Designing a minibinder against an Algihabitans YdbL family protein

A binder at this site has to cover aliphatic and aromatic side chains that lie among charged and polar ones on a largely helical surface. Burying nonpolar surface is favorable, but taking water away from a charge is costly unless a partner replaces it. The target is a YdbL family protein from Algihabitans, possibly a single domain of it, and the binder is a 64-residue minibinder. All structures and outcomes here are computed from models of the interface rather than measured.

Target sequence: MPMTRRIFLRRSAGTAATLTVGFLVGGTLLAGGPGAALAQSAEDLKRRGLAGENLNGFLVARDSSVNARVNAINAERSEVYRQRAAQQGVDAATIGQIYAREIIEASPAGTWYQSSGGQWVQK

Starting binder: QRRILSDEELFAGAPLYLTRILNPKAEFSPEEEKIYRDFLENLSESEREEAMRAYIREMAAMLQ

In the starting model, the binder's helix 1 lays Thr19 against target Gln88 and Leu22 against target Val90 and Ile98, and the following Asn23 hydrogen-bonds to the backbone of target Gly89. In the binder's helix 3, Ile56, Met59 and Leu63 gather around target Tyr99, while Arg53 forms salt bridges with target Glu102 and Glu105. Mutations always refer to the binder, and each mutant is made from, and compared with, the best design so far.

For Q64I, the predicted verdict is an equivalent binder. The binder's terminal Gln64 hydrogen-bonds to target Lys46, whereas isoleucine rests on target Ile103. The pose shifts, bringing binder Ala60 onto target Tyr99 but breaking the contacts with target Gln88 and Gly89. Gains and losses seem to cancel, and the starting design stays.

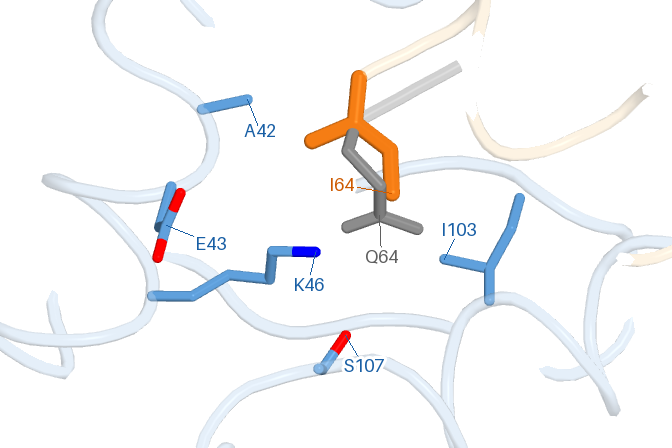
Q64I near target Lys46 and Ile103, with the old side chain gray, the new one orange and target residues blue. Dashes in these pictures mark polar contacts in a single prediction; some don't hold up in repeat predictions, and the text doesn't count them.

The mutant T19H/I56V/L63M is predicted to bind more loosely and is set aside. All the replaced residues touch the target, with binder Leu63 nestled among target Arg77, Val80, Tyr81 and Tyr99. The model cannot place this mutant reliably, so the loss cannot be traced to a particular mutation.

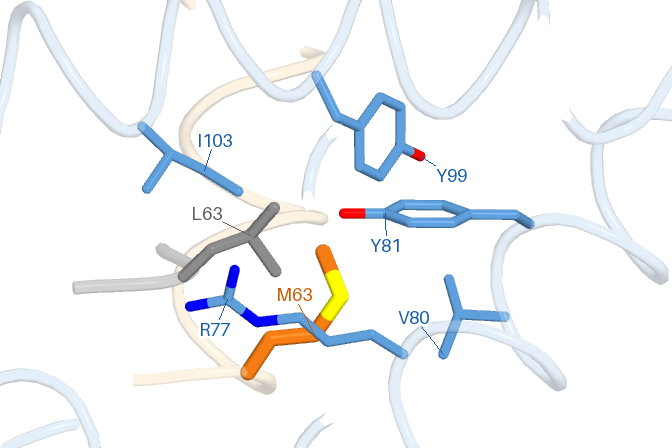
L63M among target Arg77, Val80, Tyr81, Tyr99 and Ile103.

Following Q64N, predicted binding is essentially unchanged. The shorter amide still hydrogen-bonds to target Lys46, and binder Ala60 comes to rest on target Tyr99. The same chemistry appears to do the same job, and the mutation is not kept.

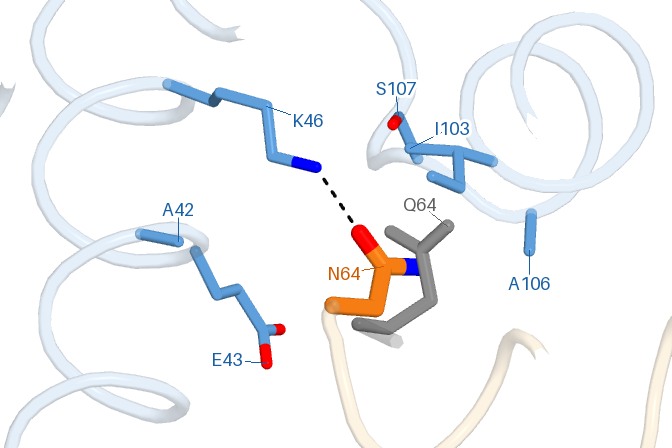
Q64N near target Glu43, Lys46 and Ile103.

P15A comes out as an equivalent binder in the prediction. Proline and alanine at this helix 1 position both only graze target Gln88, so there is probably little to gain or lose, even though the pose moves. Binder Pro15 stays.

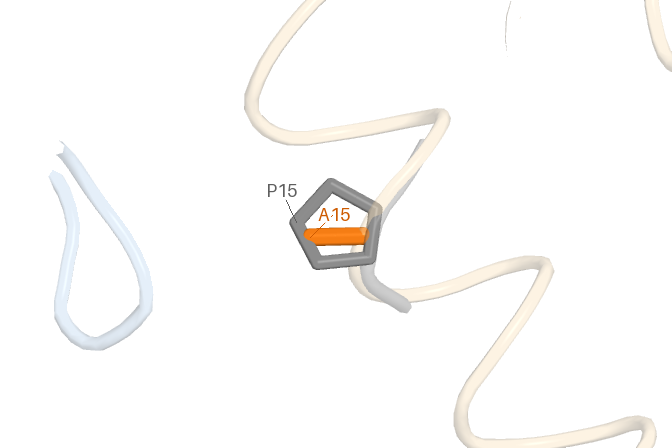
P15A, with the old binder laid onto the new pose and no target residue close enough to draw.

With D7E/A12Q/R53K, the binder is expected to hold the target about as tightly as the starting design, which remains in place. Binder Glu7 merely brushes target Ile7, and position 12 has no steady partner before or after. Binder Lys53 keeps the positive charge but, in a shifted pose, loses arginine's salt bridges to target Glu102 and Glu105. Those bridges may therefore be dispensable.

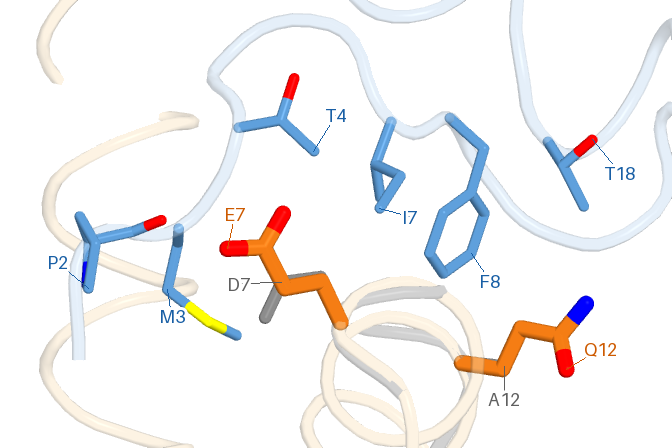
D7E and A12Q, with target residues including Met3, Thr4, Ile7 and Phe8.

Following N23Y/M59F/Q64E, predicted binding is greatly impaired, and the mutant is dropped. Aromatic rings replace binder Asn23, which bonds to the backbone of target Gly89, and the flexible Met59, which lies on target Tyr99, while an acid replaces the amide beside target Lys46. Crowding by the rings is conceivable, but no dependable pose emerges to show which change matters.

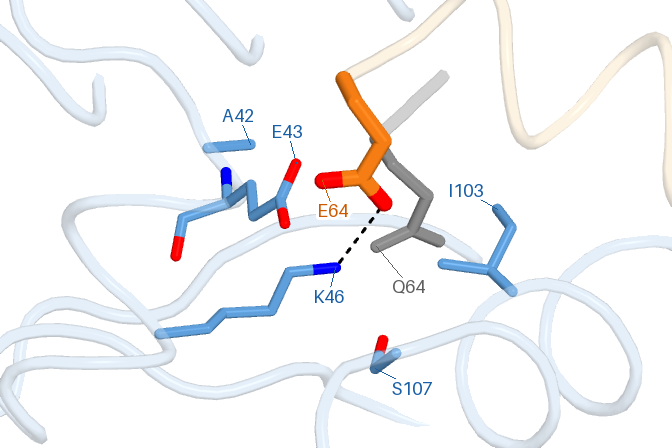
Q64E near target Glu43, Lys46 and Ile103.

The computed verdict on D7I is an equivalent binder. Neither aspartate nor isoleucine at this helix 1 position holds a steady contact, so the added hydrophobic surface apparently has nothing to bury against. The pose shifts, and binder Asp7 is retained.

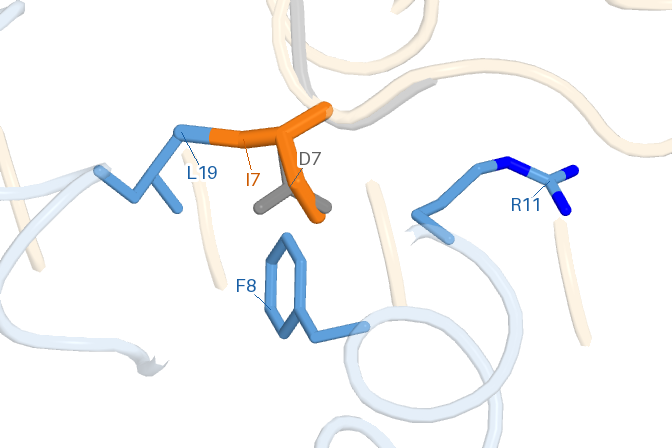
D7I, with target Phe8, Arg11 and Leu19.

R53M/I56V/L63V is modelled to bind about as tightly as the best design so far and is not adopted. Binder Met53 lies against target Glu102 in place of the salt bridges. Binder Val56 keeps target Ile98 but no longer reaches Tyr99 or Glu102, while binder Val63 keeps leucine's packing partners and adds target Ile103. The pose moves, and the hydrogen bonds to target Arg77 and Lys46 go. Smaller aliphatic residues seem tolerable here, at least in this combination.

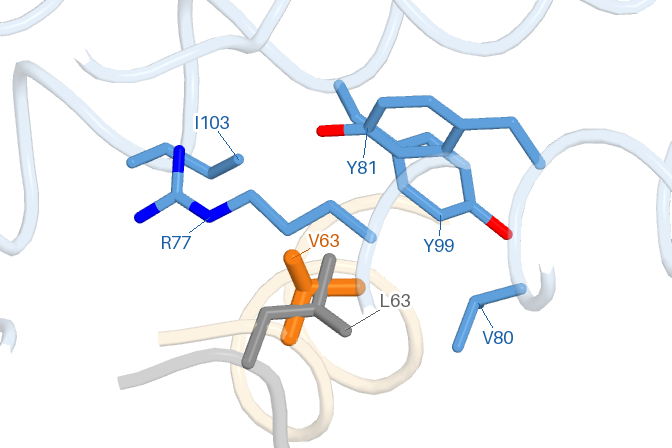
L63V among target Arg77, Val80, Tyr81, Tyr99 and Ile103.

Following D7W/I56E/E58L, the complex shows severely impaired predicted binding, and the mutant is discarded. Binder Asp7 and Glu58 have no steady partners, but binder Ile56 sits on target Ile98, Tyr99 and Glu102. A carboxylate there would face nonpolar surface and a like charge. That makes I56E a plausible cause, though it is not isolated and the pose is too uncertain to check.

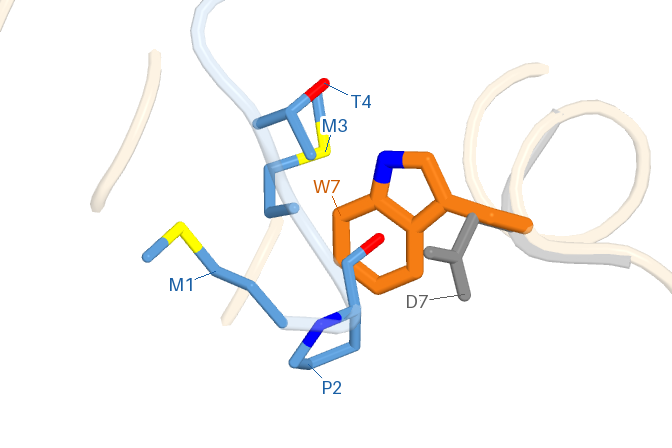
D7W laid onto the earlier design's pose, near target Met1, Pro2, Met3 and Thr4.

For P15D, the prediction is an equivalent binder. Where proline only skims target Gln88, aspartate hydrogen-bonds to it and forms a salt bridge with target Arg84. The pose shifts and binder Asn23 loses its bond to target Gly89, which may offset the gain. The starting design stays.

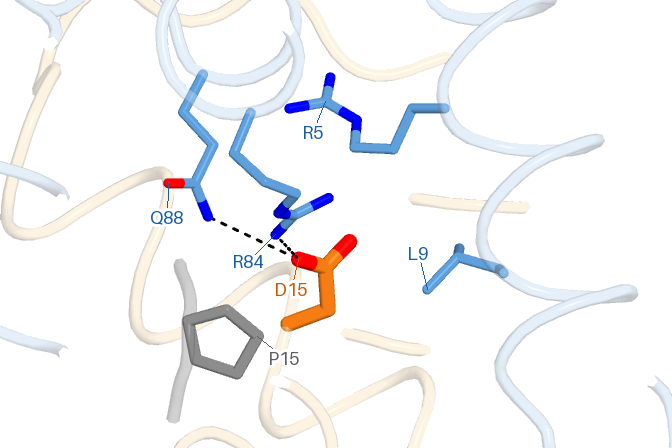
P15D near target Arg84 and Gln88.

T19K is predicted to bind more tightly and becomes the best design so far. Threonine simply leans on target Gln88. Lysine keeps that packing and reaches the backbone of target Gln87 with a hydrogen bond, while its own backbone bonds to Gln88. Its length and terminal donor probably suit this helix end, where backbone carbonyls tend to be exposed. As the pose adjusts, binder Leu18 meets target Gln88, binder Ala60 meets target Tyr99, and binder Gln64 makes a backbone hydrogen bond with target Glu43.

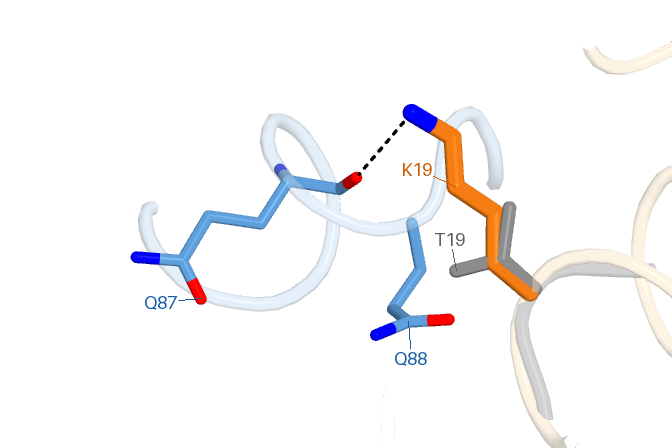
T19K beside target Gln87 and Gln88.

Following I56E/R57F/L63I, predicted binding falls sharply, and the T19K design stays. The mutations alter helix 3, where binder Ile56 and Arg57 lie against target Glu102 and binder Leu63 covers the patch around target Tyr81. No trustworthy pose is found. Both mutants containing I56E fare very poorly, which strengthens the suspicion against an acid there without proving it.

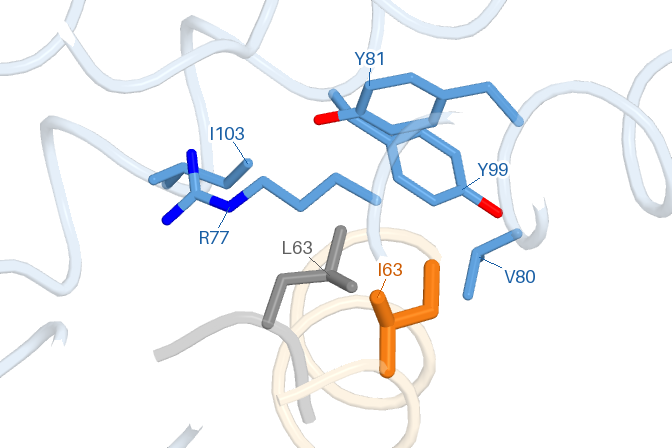
L63I laid onto the earlier design's pose, among target Arg77, Val80, Tyr81, Tyr99 and Ile103.

P15E/A60V/Q64E earns a predicted verdict of improved binder, and all three mutations are carried forward. Binder Val60 extends alanine's contact with target Tyr99 to Glu102 and Ile103, plausibly filling spare room. Binder Glu64 trades hydrogen bonds with target Glu43 and Lys46 for a salt bridge with target Arg77. Binder Glu15 loses proline's backbone bond to target Gln88 and only brushes that region. Elsewhere, binder Glu58 gains target Phe8, while binder Leu22 and Leu63 give up some contacts. The credit cannot be divided, but Q64E is evidently not harmful in every setting.

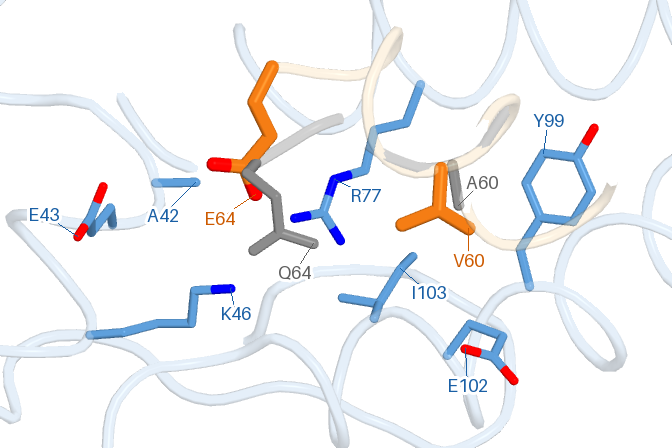
Q64E and A60V, with target Lys46, Arg77, Tyr99, Glu102 and Ile103.

M59E is expected to bind about as tightly as the best design so far and is not kept. Methionine lies against target Arg84 and Tyr99. Glutamate forms a salt bridge with the arginine and hydrogen-bonds to the tyrosine while still packing on it. These bonds may only repay the cost of desolvating the charge, and binder Leu18 also slips off target Gln88.

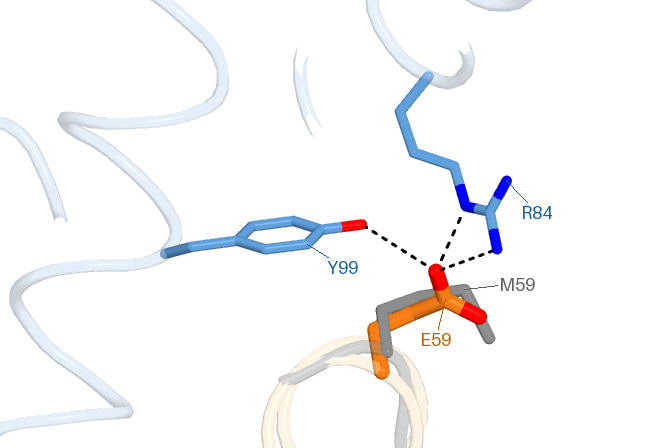
M59E beside target Arg84 and Tyr99.

Following L18F/E50A/M59E, predicted binding is impaired, and the mutant is dropped. Binder Phe18 leaves target Gln88 for Ile98 and Tyr99. Binder Glu59 pairs with target Arg84 but makes no hydrogen bond to Tyr99, and binder Ala50 loses glutamate's faint contact with target Thr4. In the shifted pose, binder Leu10 and Ala54 come away from target Phe8. These contacts do not clearly explain the loss.

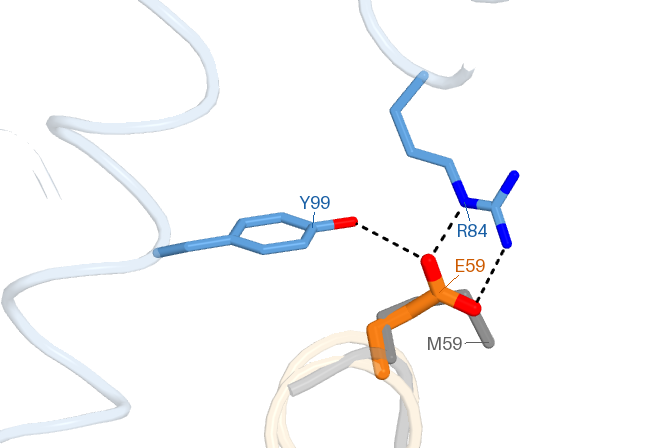
M59E with target Arg84 and Tyr99, the old binder laid onto the new pose.

The prediction for L18F/Y55F/M59E is an improved binder, which becomes the best design so far. Binder Phe18 now spans target Arg84, Gln88, Ile98 and Tyr99, where leucine meets only Gln88. Binder Phe55 packs on target Arg84, whereas tyrosine just grazes target Phe8 and Gln88. Binder Glu59 bonds to target Arg84 and Tyr99, and in the new pose binder Glu15 also pairs with Arg84, although several contacts with Phe8 are lost. Rings against the arginine and acids at its charged tip appear to work together. The previous mutant shares L18F/M59E, so the difference lies in adding Y55F, keeping binder Glu50, or both.

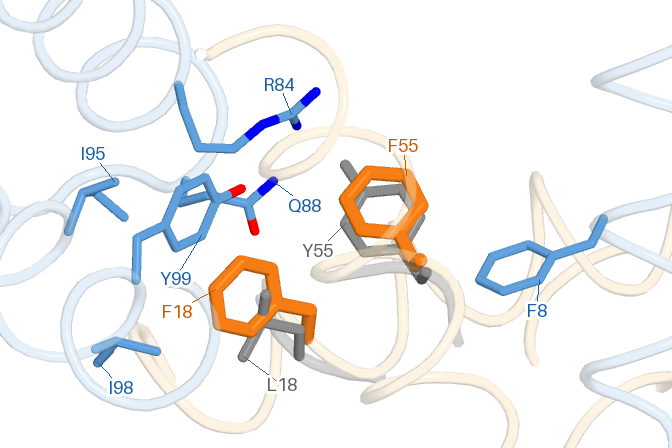
L18F and Y55F, with target Arg84, Gln88, Ile98 and Tyr99.

F18L/K19T/V60I is predicted to bind far more loosely and is not adopted. Binder Leu18 loses the ring's broad contacts and hardly reaches target Gln88. Binder Thr19 bonds to Gln88 but no longer to the backbone of target Gln87. Binder Ile60 keeps valine's partners, although the pose moves and binder Leu63 leaves target Ile103. The helix 1 reversions are the likelier cause, but the extra bulk at position 60 may contribute.

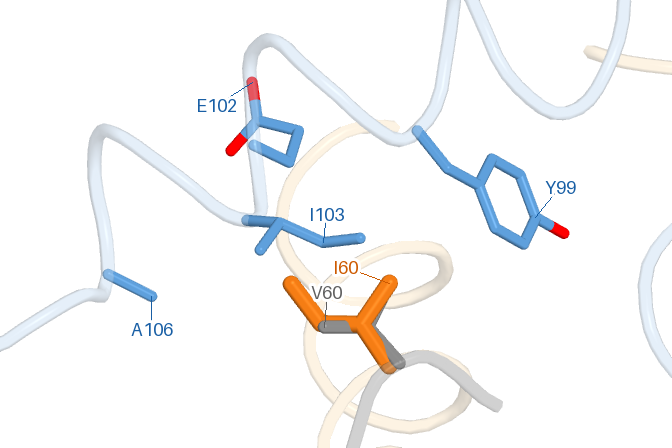
V60I among target Tyr99, Glu102, Ile103 and Ala106.

Following F11A, predicted binding is about the same. Binder Phe11 only brushes target Ile7, and alanine has no steady contact, so the ring seems to add little to the interface. The pose shifts, and the mutation is not kept.

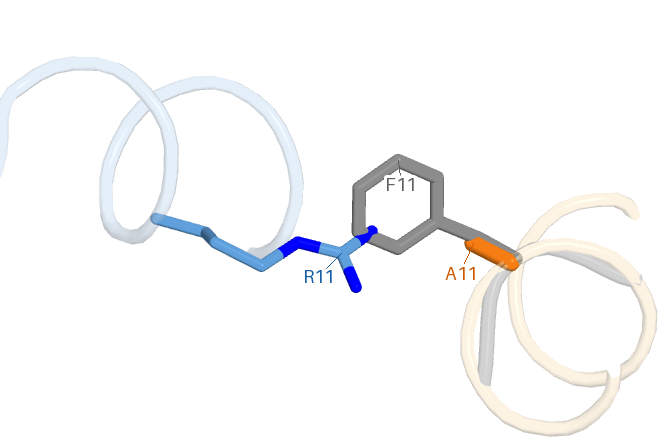
F11A near target Arg11, with the old binder laid onto the new pose.

The best design overall is P15E/L18F/T19K/Y55F/M59E/A60V/Q64E. It is predicted to bind far better than the starting design, and its interface is modelled with confidence.

Final binder: QRRILSDEELFAGAELYFKRILNPKAEFSPEEEKIYRDFLENLSESEREEAMRAFIREEVAMLE

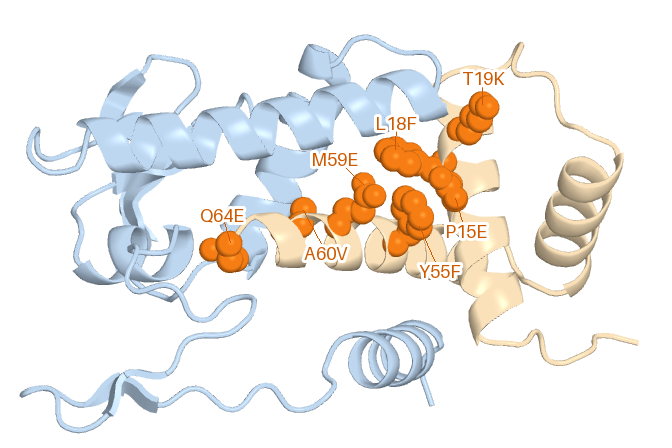
The final complex, with the target pale blue, the binder pale orange and side chains that differ from the start as orange spheres.

The predictions favor a binder that covers target Ile98, Tyr99 and Ile103 with nonpolar side chains and surrounds target Arg84 with rings and acids. On the binder, that means aliphatic residues at 22, 56, 60 and 63, phenylalanines at 18 and 55, and glutamates at 15 and 59, the rings and acids being supported only as a set. Lysine at binder position 19, reaching the backbone of target Gln87, is the one gain shown by a single mutation.

At the rim, the final model pairs binder Arg53 and Arg57 with target Glu102 and Glu105, and binder Glu64 now with target Lys46, though positions 53 and 64 tolerate other chemistry. Binder positions 7 and 11 offer little. The predictions argue against an acid at binder position 56 and against shrinking 18 and 19 together, though both warnings come from combined mutations. They also suggest that an added salt bridge need not improve binding unless the packing and hydrogen bonds around it hold.